# Replacements in a nanobody against a PAS domain-containing protein

The target was a PAS domain-containing protein from Pseudomonadota.

Target sequence: MQSFDAISTAALHGMDDAGLDALSYGVIGLDRNGLVVVYNATEAALAGLSRSRVVGGQFFDNIAQCMNNFMVAQRFEDEPELDAVIDFVLTLRMKPTPVKLRLLQTRDVPLRYVLVERDLAGR

Starting nanobody sequence: EVQLVESGGGLVQAGGSLRLFCAASGFTVSDYEIAWLRQAPGKRREWVALIQASGIIYYADSVKDRFTISRDNAKNTVSLQMNSLKPEDTAIYFCARKLSSRSALWGQGTQVTVSS

Modelled complex:
Amino acid sequence: MQSFDAISTAALHGMDDAGLDALSYGVIGLDRNGLVVVYNATEAALAGLSRSRVVGGQFFDNIAQCMNNFMVAQRFEDEPELDAVIDFVLTLRMKPTPVKLRLLQTRDVPLRYVLVERDLAGR
Amino acid sequence: EVQLVESGGGLVQAGGSLRLFCAASGFTVSDYEIAWLRQAPGKRREWVALIQASGIIYYADSVKDRFTISRDNAKNTVSLQMNSLKPEDTAIYFCARKLSSRSALWGQGTQVTVSS
């Protein structure tokens, strides 16, 4: 199951770059220190940020500060088992964009995931 | 040097209301996102409501339309008006500010108990 609502942390971790790039939603994978390890092509295109500028950077502190809050960043610190979908407004590049975020973390997978589904009625 | 102190908790019957206050010292509350979180017995701390420096407000689904967060810049406080309280709202309520992506400043909390 590869859908936004159904994909698991294990499935994401087992995908190669081509599989991740083929997903219709954005995928951001972070190590436990918040460094970007995964940034799929869909998110790069829709956010307008290149993968090469993002990978290896501190995601919540430096790249997506709009998510450095108690709804998103802090939950990863507080919830070692996390699977939540929230409505959110991205303000990357000064463009407010309504999205659904799915926050995923399990104890047995080394990466944390933020999935981004933009409201795509007709997109 | 910087502190957050919660007040206004207490015992209330289901359907009742309470207003919590979060007083900030050592920083200006309107320059930061301030959140209310709660921790029920045996549960993880969960966020409830937040107000961003910009004034944008978010609520958790479980409290949406019942709780209202607001900010008083003259008193350097953030408050949480809690209406239509339910027994499942029973928790210690904390206010907090992020320090970094991995750390936060927390108050000591104020107990809210909702009896049926």

All structures and binding outcomes described here came from computational prediction, and none was measured.

## Variant 1: K98R and S100L

In the nanobody's CDR3, K98 lay against target N69 and F70 and hydrogen-bonded to Q74, while S100 grazed target D61 and N68. Replacing them with arginine and leucine reduced predicted binding, so the starting design remained the current lead. The complex could not be modelled reliably, leaving no contacts to explain the loss.

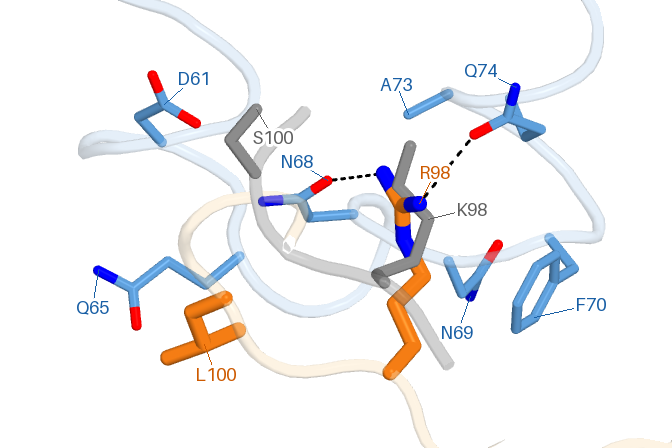
K98R and S100L near target D61, N68, N69, F70 and Q74, with old side chains gray, new ones orange and target residues blue. Only one of the repeated predictions is pictured each time, with dashes for its possible hydrogen bonds; some don't hold up in repeat predictions, and the text doesn't count them.

## Variant 2: S101L and R102K

Further along CDR3, S101 touched target F60 and hydrogen-bonded to D61 through both backbone and side chain. R102 hydrogen-bonded to target N33 and formed a salt bridge with E77. Leucine and lysine here were predicted to strengthen binding, and this variant became the current lead.

L101 kept the backbone bond and spanned target F60 and the helix residues A73 and E77. K102 preserved the salt bridge and bonded to the backbone of target R32, although it sat near the like-charged R112. Framework-proximal L50 lost target M71. The extra nonpolar burial plausibly outweighed serine's lost hydrogen bond, but neither replacement was tested alone.

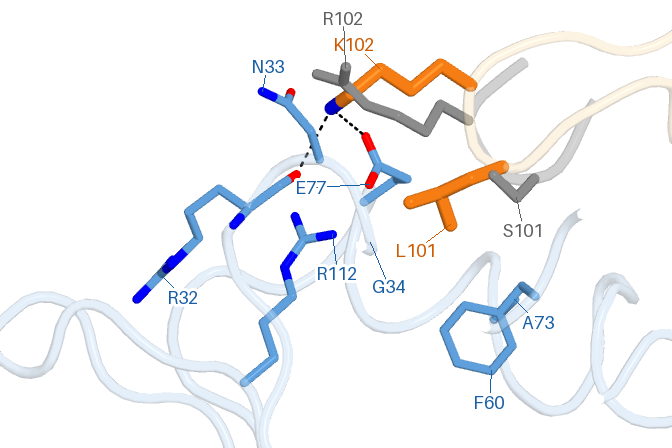
S101L and R102K with target R32, N33, F60, A73, E77 and R112.

## Variant 3: L50F and A96I

L50 in CDR2 now rested on target N69, and A96 in CDR3 on target F70. Enlarging both sharply reduced predicted binding. F50 reached target N69 and M71, but I96 made no stable contact, binder A35 lost target F70, and binder E33 lost target N69. The added bulk probably disturbed the fit around F70.

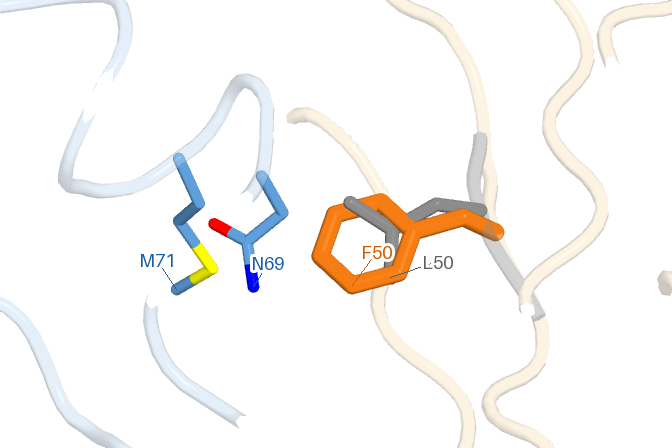
L50F beside target N69 and M71.

## Variant 4: Q52M and L99I

Q52 in CDR2 hydrogen-bonded to the backbone of target C66, whereas L99 in CDR3 had no consistent partner. With methionine and isoleucine, predicted binding was essentially unchanged, and the current lead was kept. M52 only brushed target C66, N69 and F88, and I99 skimmed target N68. The glutamine's hydrogen bond therefore seemed dispensable.

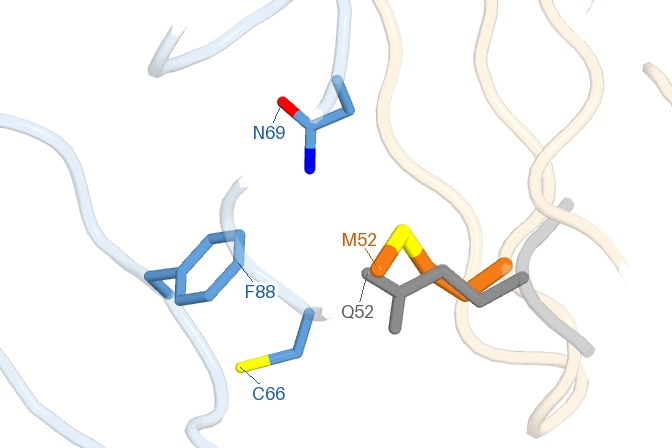
Q52M with target C66, N69 and F88.

## Variant 5: A96M and L101R

Methionine replaced the alanine against target F70, and arginine replaced the leucine across target F60, A73 and E77. The pair was predicted to weaken binding greatly. No dependable pose emerged, so crowding at F70 and a charge on a partly nonpolar patch were only possible explanations.

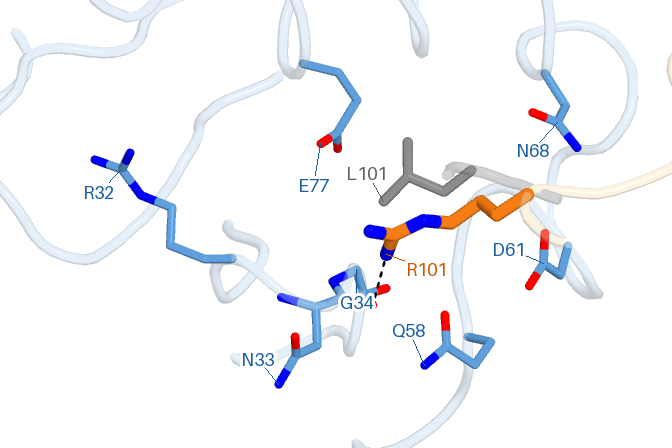
L101R near target N33, D61, N68 and E77.

## Variant 6: K102G and A104S

Within CDR3, K102 engaged target E77 and the R32 backbone, while A104 lay just within reach of target F70. Predicted binding fell steeply with glycine and serine. S104 rested on F70, but G102 made only a glancing contact with target Q74, and L101 slipped off target F60. Losing the salt bridge and loosening the loop may both have contributed.

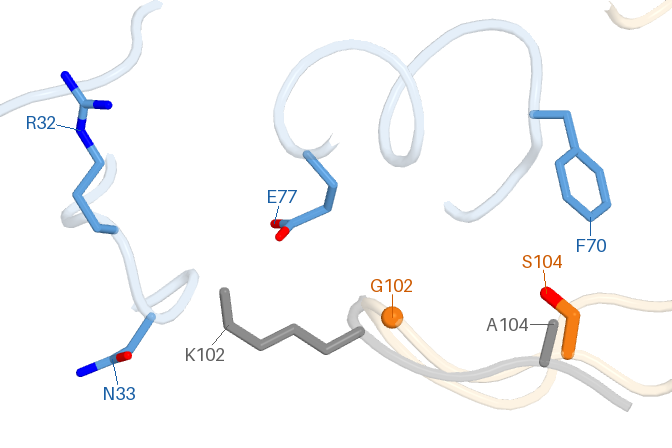
K102G and A104S with target R32, N33, F70 and E77.

## Variant 7: I56P and L101N

I56 in CDR2 leaned on target V89, and L101 covered target F60, A73 and E77. Their replacement by proline and asparagine greatly reduced predicted binding. P56 scarcely reached V89, while N101 kept F60 and the backbone bond to target D61 but lost the helix. Thinner packing in both loops was the likely cost.

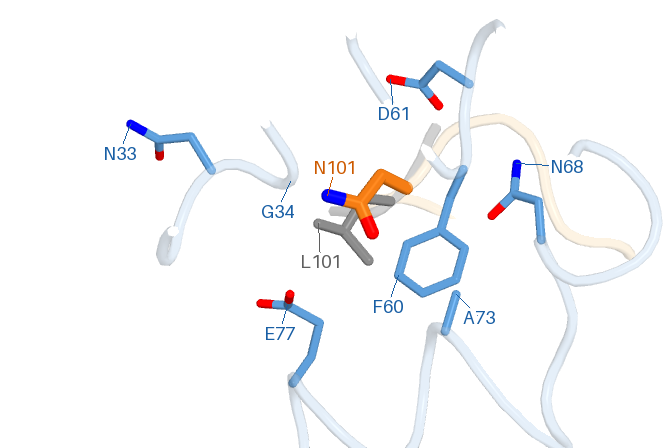
L101N among target F60, D61, A73 and E77.

## Variant 8: Y58W and A104N

Y58 in CDR2 sat against target M71 and F88 and hydrogen-bonded to the V89 backbone, while A104 lightly touched target F70. Tryptophan and asparagine were predicted to weaken binding substantially.

Both new residues gained partners: W58 covered target M71, D87, F88 and V89, and N104 met target F70 and bonded to Q74. However, binder L50, Q52 and L101 lost their contacts with target N69, C66 and A73, respectively. The larger side chains apparently fitted at the expense of the surrounding interface.

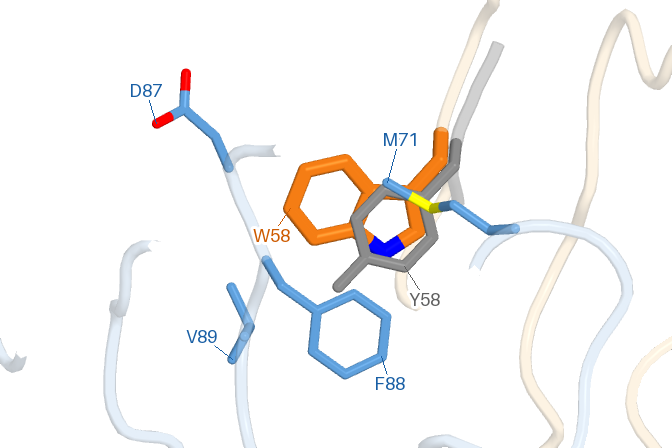
Y58W with target M71, D87, F88 and V89.

## Variant 9: A35F and K98Q

A35 in CDR1 and K98 both contacted target F70, with the lysine also lying along N68 and N69 and bonding to Q74. Predicted binding was much reduced with phenylalanine and glutamine, and the nanobody's placement became uncertain. A ring at position 35 might have competed for the space F70 occupied.

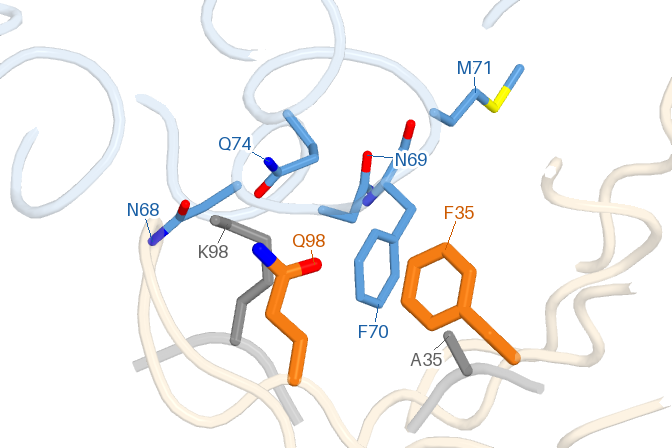
K98Q and A35F near target N68, N69, F70, M71 and Q74.

## Variant 10: Q52Y and K98W

Aromatic residues replaced Q52 and K98, the hydrogen-bond partners of the target's C66 backbone and Q74. This was predicted to weaken binding severely. Without a trustworthy pose the cause stayed open, though rigid rings may have fitted poorly where flexible chains had lain.

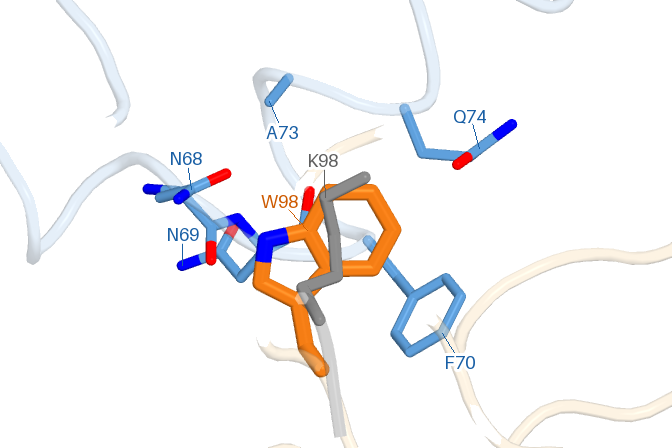
K98W beside target N68, N69, F70, A73 and Q74.

## Variant 11: L101Y and K102Y

Tyrosines replaced L101, which lay on target F60, A73 and E77, and K102, which paired with E77. Predicted binding was reduced. Y101 retained the leucine's contacts and added hydrogen bonds to target E77 and R112, but Y102 merely grazed target N33. The new bonds seemingly did not make up for the lysine's lost interactions.

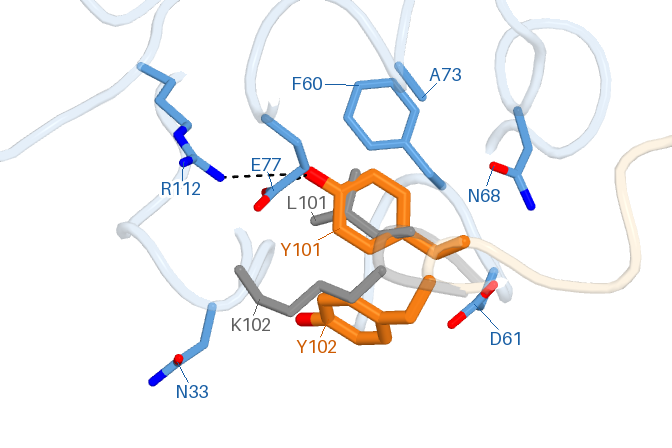
L101Y and K102Y with target N33, F60, A73, E77 and R112.

## Variant 12: E33T and Y58F

E33 in CDR1 touched and hydrogen-bonded to target N69, while Y58 lay on target M71 and F88 and bonded to the V89 backbone. Threonine and phenylalanine improved predicted binding, and both were carried into the current lead.

Both hydrogen bonds disappeared. T33 hardly touched N69, and F58 nestled against M71, F88 and V89. A purely nonpolar ring may have suited that hydrophobic patch, and removing the glutamate may have spared the cost of partly burying a charge. Their contributions could not be separated.

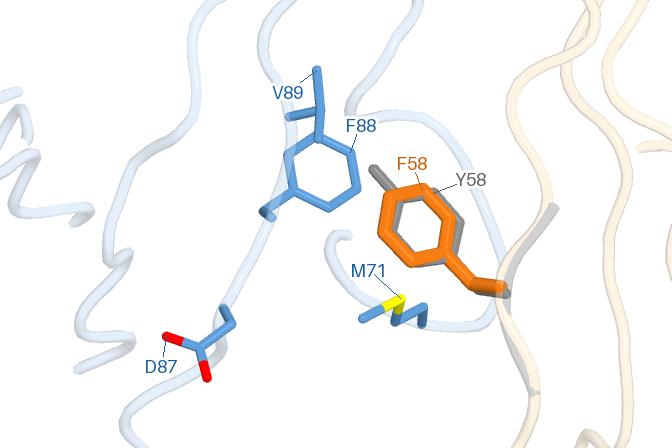
Y58F against target M71, D87, F88 and V89.

## Variant 13: K98V and L101S

K98 still ran along target N68, N69 and F70 to bond with Q74, and L101 now touched target N33 as well as F60, A73 and E77. Shortening both greatly reduced predicted binding. V98 kept only N69 and F70. S101 shifted to A73 and Q74, with a backbone bond to N68, while K102 lost target R32 and N33. The shorter side chains probably let CDR3 slide out of position.

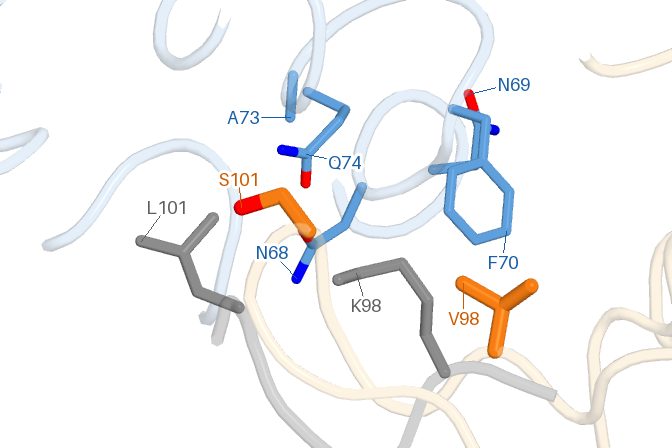
L101S and K98V with target N68, N69, F70, A73 and Q74, the old binder superimposed on the new pose.

## Variant 14: S100W and L101I

S100 only skimmed target D61 and N68, whereas L101 filled the patch beside target F60 and made a backbone bond to D61. Tryptophan and isoleucine brought a large reduction in predicted binding. W100 settled on D61, but I101 lost the bond and was left with only faint contacts. Either isoleucine's branching near the backbone or its bulky new neighbour could have displaced the loop.

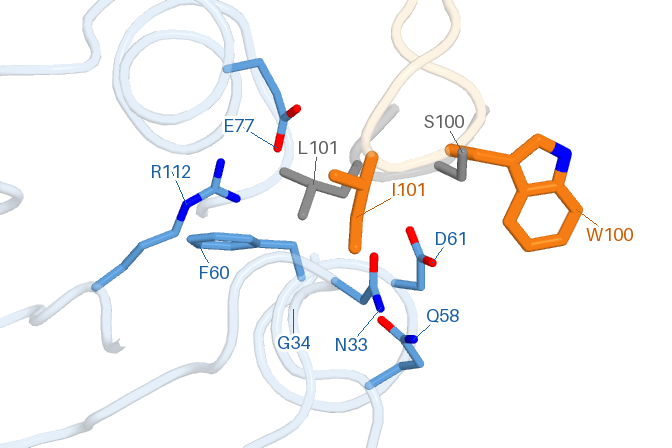
L101I and S100W near target N33, G34, Q58, F60, D61 and E77.

## Variant 15: F58E and L101R

Charged residues replaced F58, which covered target M71, F88 and V89, and L101, which covered target N33, F60, A73 and E77. Binding was predicted to be far weaker. The modelled arrangement was too uncertain to interpret, although burying charges on these patches would be expected to be costly.

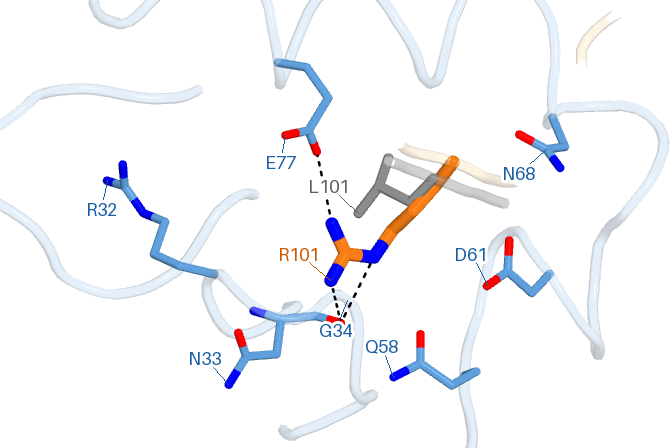
L101R with target R32, N33, D61 and E77.

## Variant 16: Q52M and R97Y

Q52 still bonded to the target's C66 backbone, and R97 in CDR3 had no lasting target contact. Predicted binding improved with methionine and tyrosine, making this variant the current lead.

M52 lay against target C66 and F88, while Y97 just reached target F70. Binder T33 settled on target N69, and L50 moved from N69 to M71. Since Q52M with L99I had left predicted binding unchanged, the gain may have come from Y97, or from methionine fitting better once T33 and F58 were present.

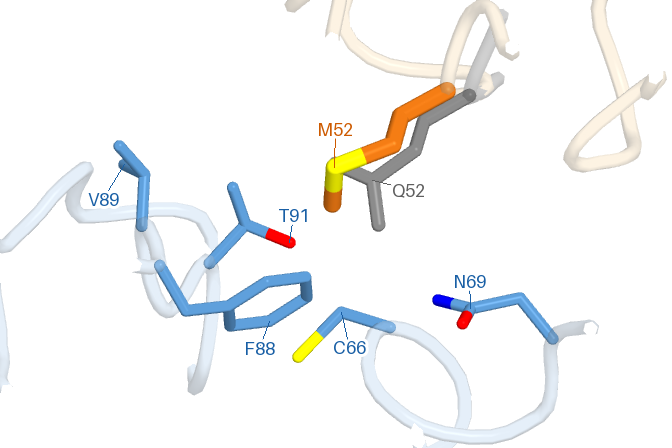
Q52M among target C66, N69, F88, V89 and T91.

## Variant 17: L50I and S100G

L50 rested on target M71, and S100 lay at the edge of target D61 and N68. Isoleucine and glycine were predicted to weaken binding. The new residues had the same partners as the old, so the contacts did not explain the result.

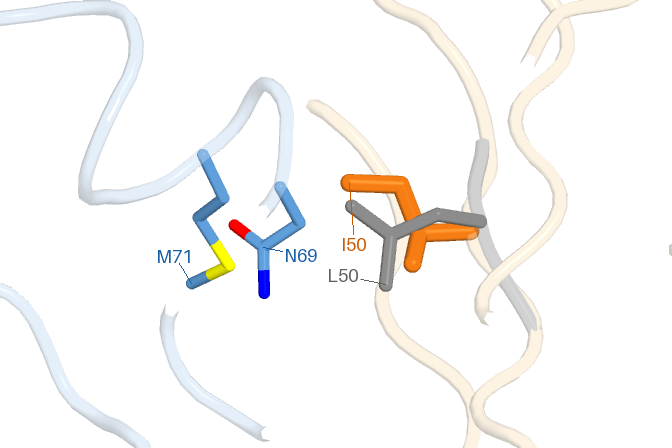
L50I beside target N69 and M71.

## Variant 18: K98L and L101S

K98 lined target N68, N69, F70 and Q74, hydrogen-bonding to the last, while L101 spanned target N33, F60, A73 and E77. With leucine and serine, predicted binding was reduced. L98 preserved the packing but not the hydrogen bond. S101 touched F60 and bonded to target D61 and N68, yet missed the helix. The loss was milder than with K98V and L101S, perhaps because leucine better mimicked lysine's long nonpolar stem, though the two variants came from different leads.

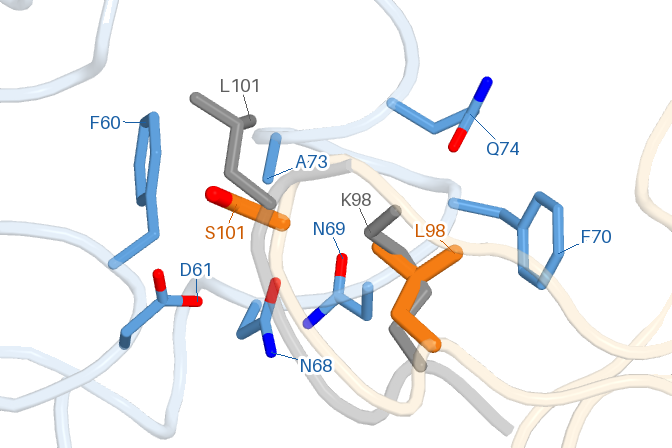
L101S and K98L with target F60, D61, N68, N69, F70 and Q74.

## The final design and what the predictions favored

Variant 16 was the best design overall, carrying E33T, Q52M, Y58F, R97Y, S101L and R102K. Its predicted binding was greatly improved over the start, and its interface was modelled with confidence.

Final sequence: EVQLVESGGGLVQAGGSLRLFCAASGFTVSDYTIAWLRQAPGKRREWVALIMASGIIFYADSVKDRFTISRDNAKNTVSLQMNSLKPEDTAIYFCAYKLSLKSALWGQGTQVTVSS

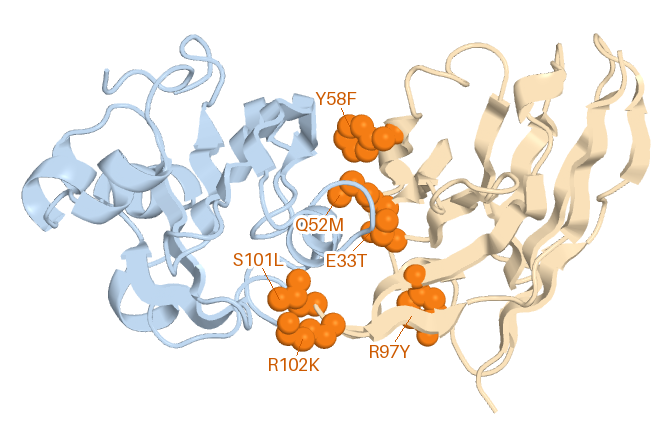
The final complex, with the target pale blue, the binder pale orange and side chains that differ from the start as orange spheres.

Because replacements came in pairs, preferences at single positions remained inferences. The predictions favored a pocket for target F70 built from small binder residues, A35 and A96, and the hydrophobic framework residues L37, W47 and W106. Beside it they favored lysine at 98, long enough to follow the target's N68–F70 loop and bond to Q74.

In CDR2, they favored nonpolar L50, M52, I56 and F58 over target C66, M71, F88 and V89, with a small, neutral T33 from CDR1 at target N69. In CDR3, they favored leucine at 101, bridging target F60 and the helix while its backbone bonded to D61, and a positive charge at 102 facing target E77.

The predictions disfavored variants that added bulk to the F70 pocket, replaced K98, put charge at 58 or 101, made 101 small and polar, or removed the charge at 102. Extra hydrogen bonds did not improve predicted binding when they came with lost packing or a lost salt bridge.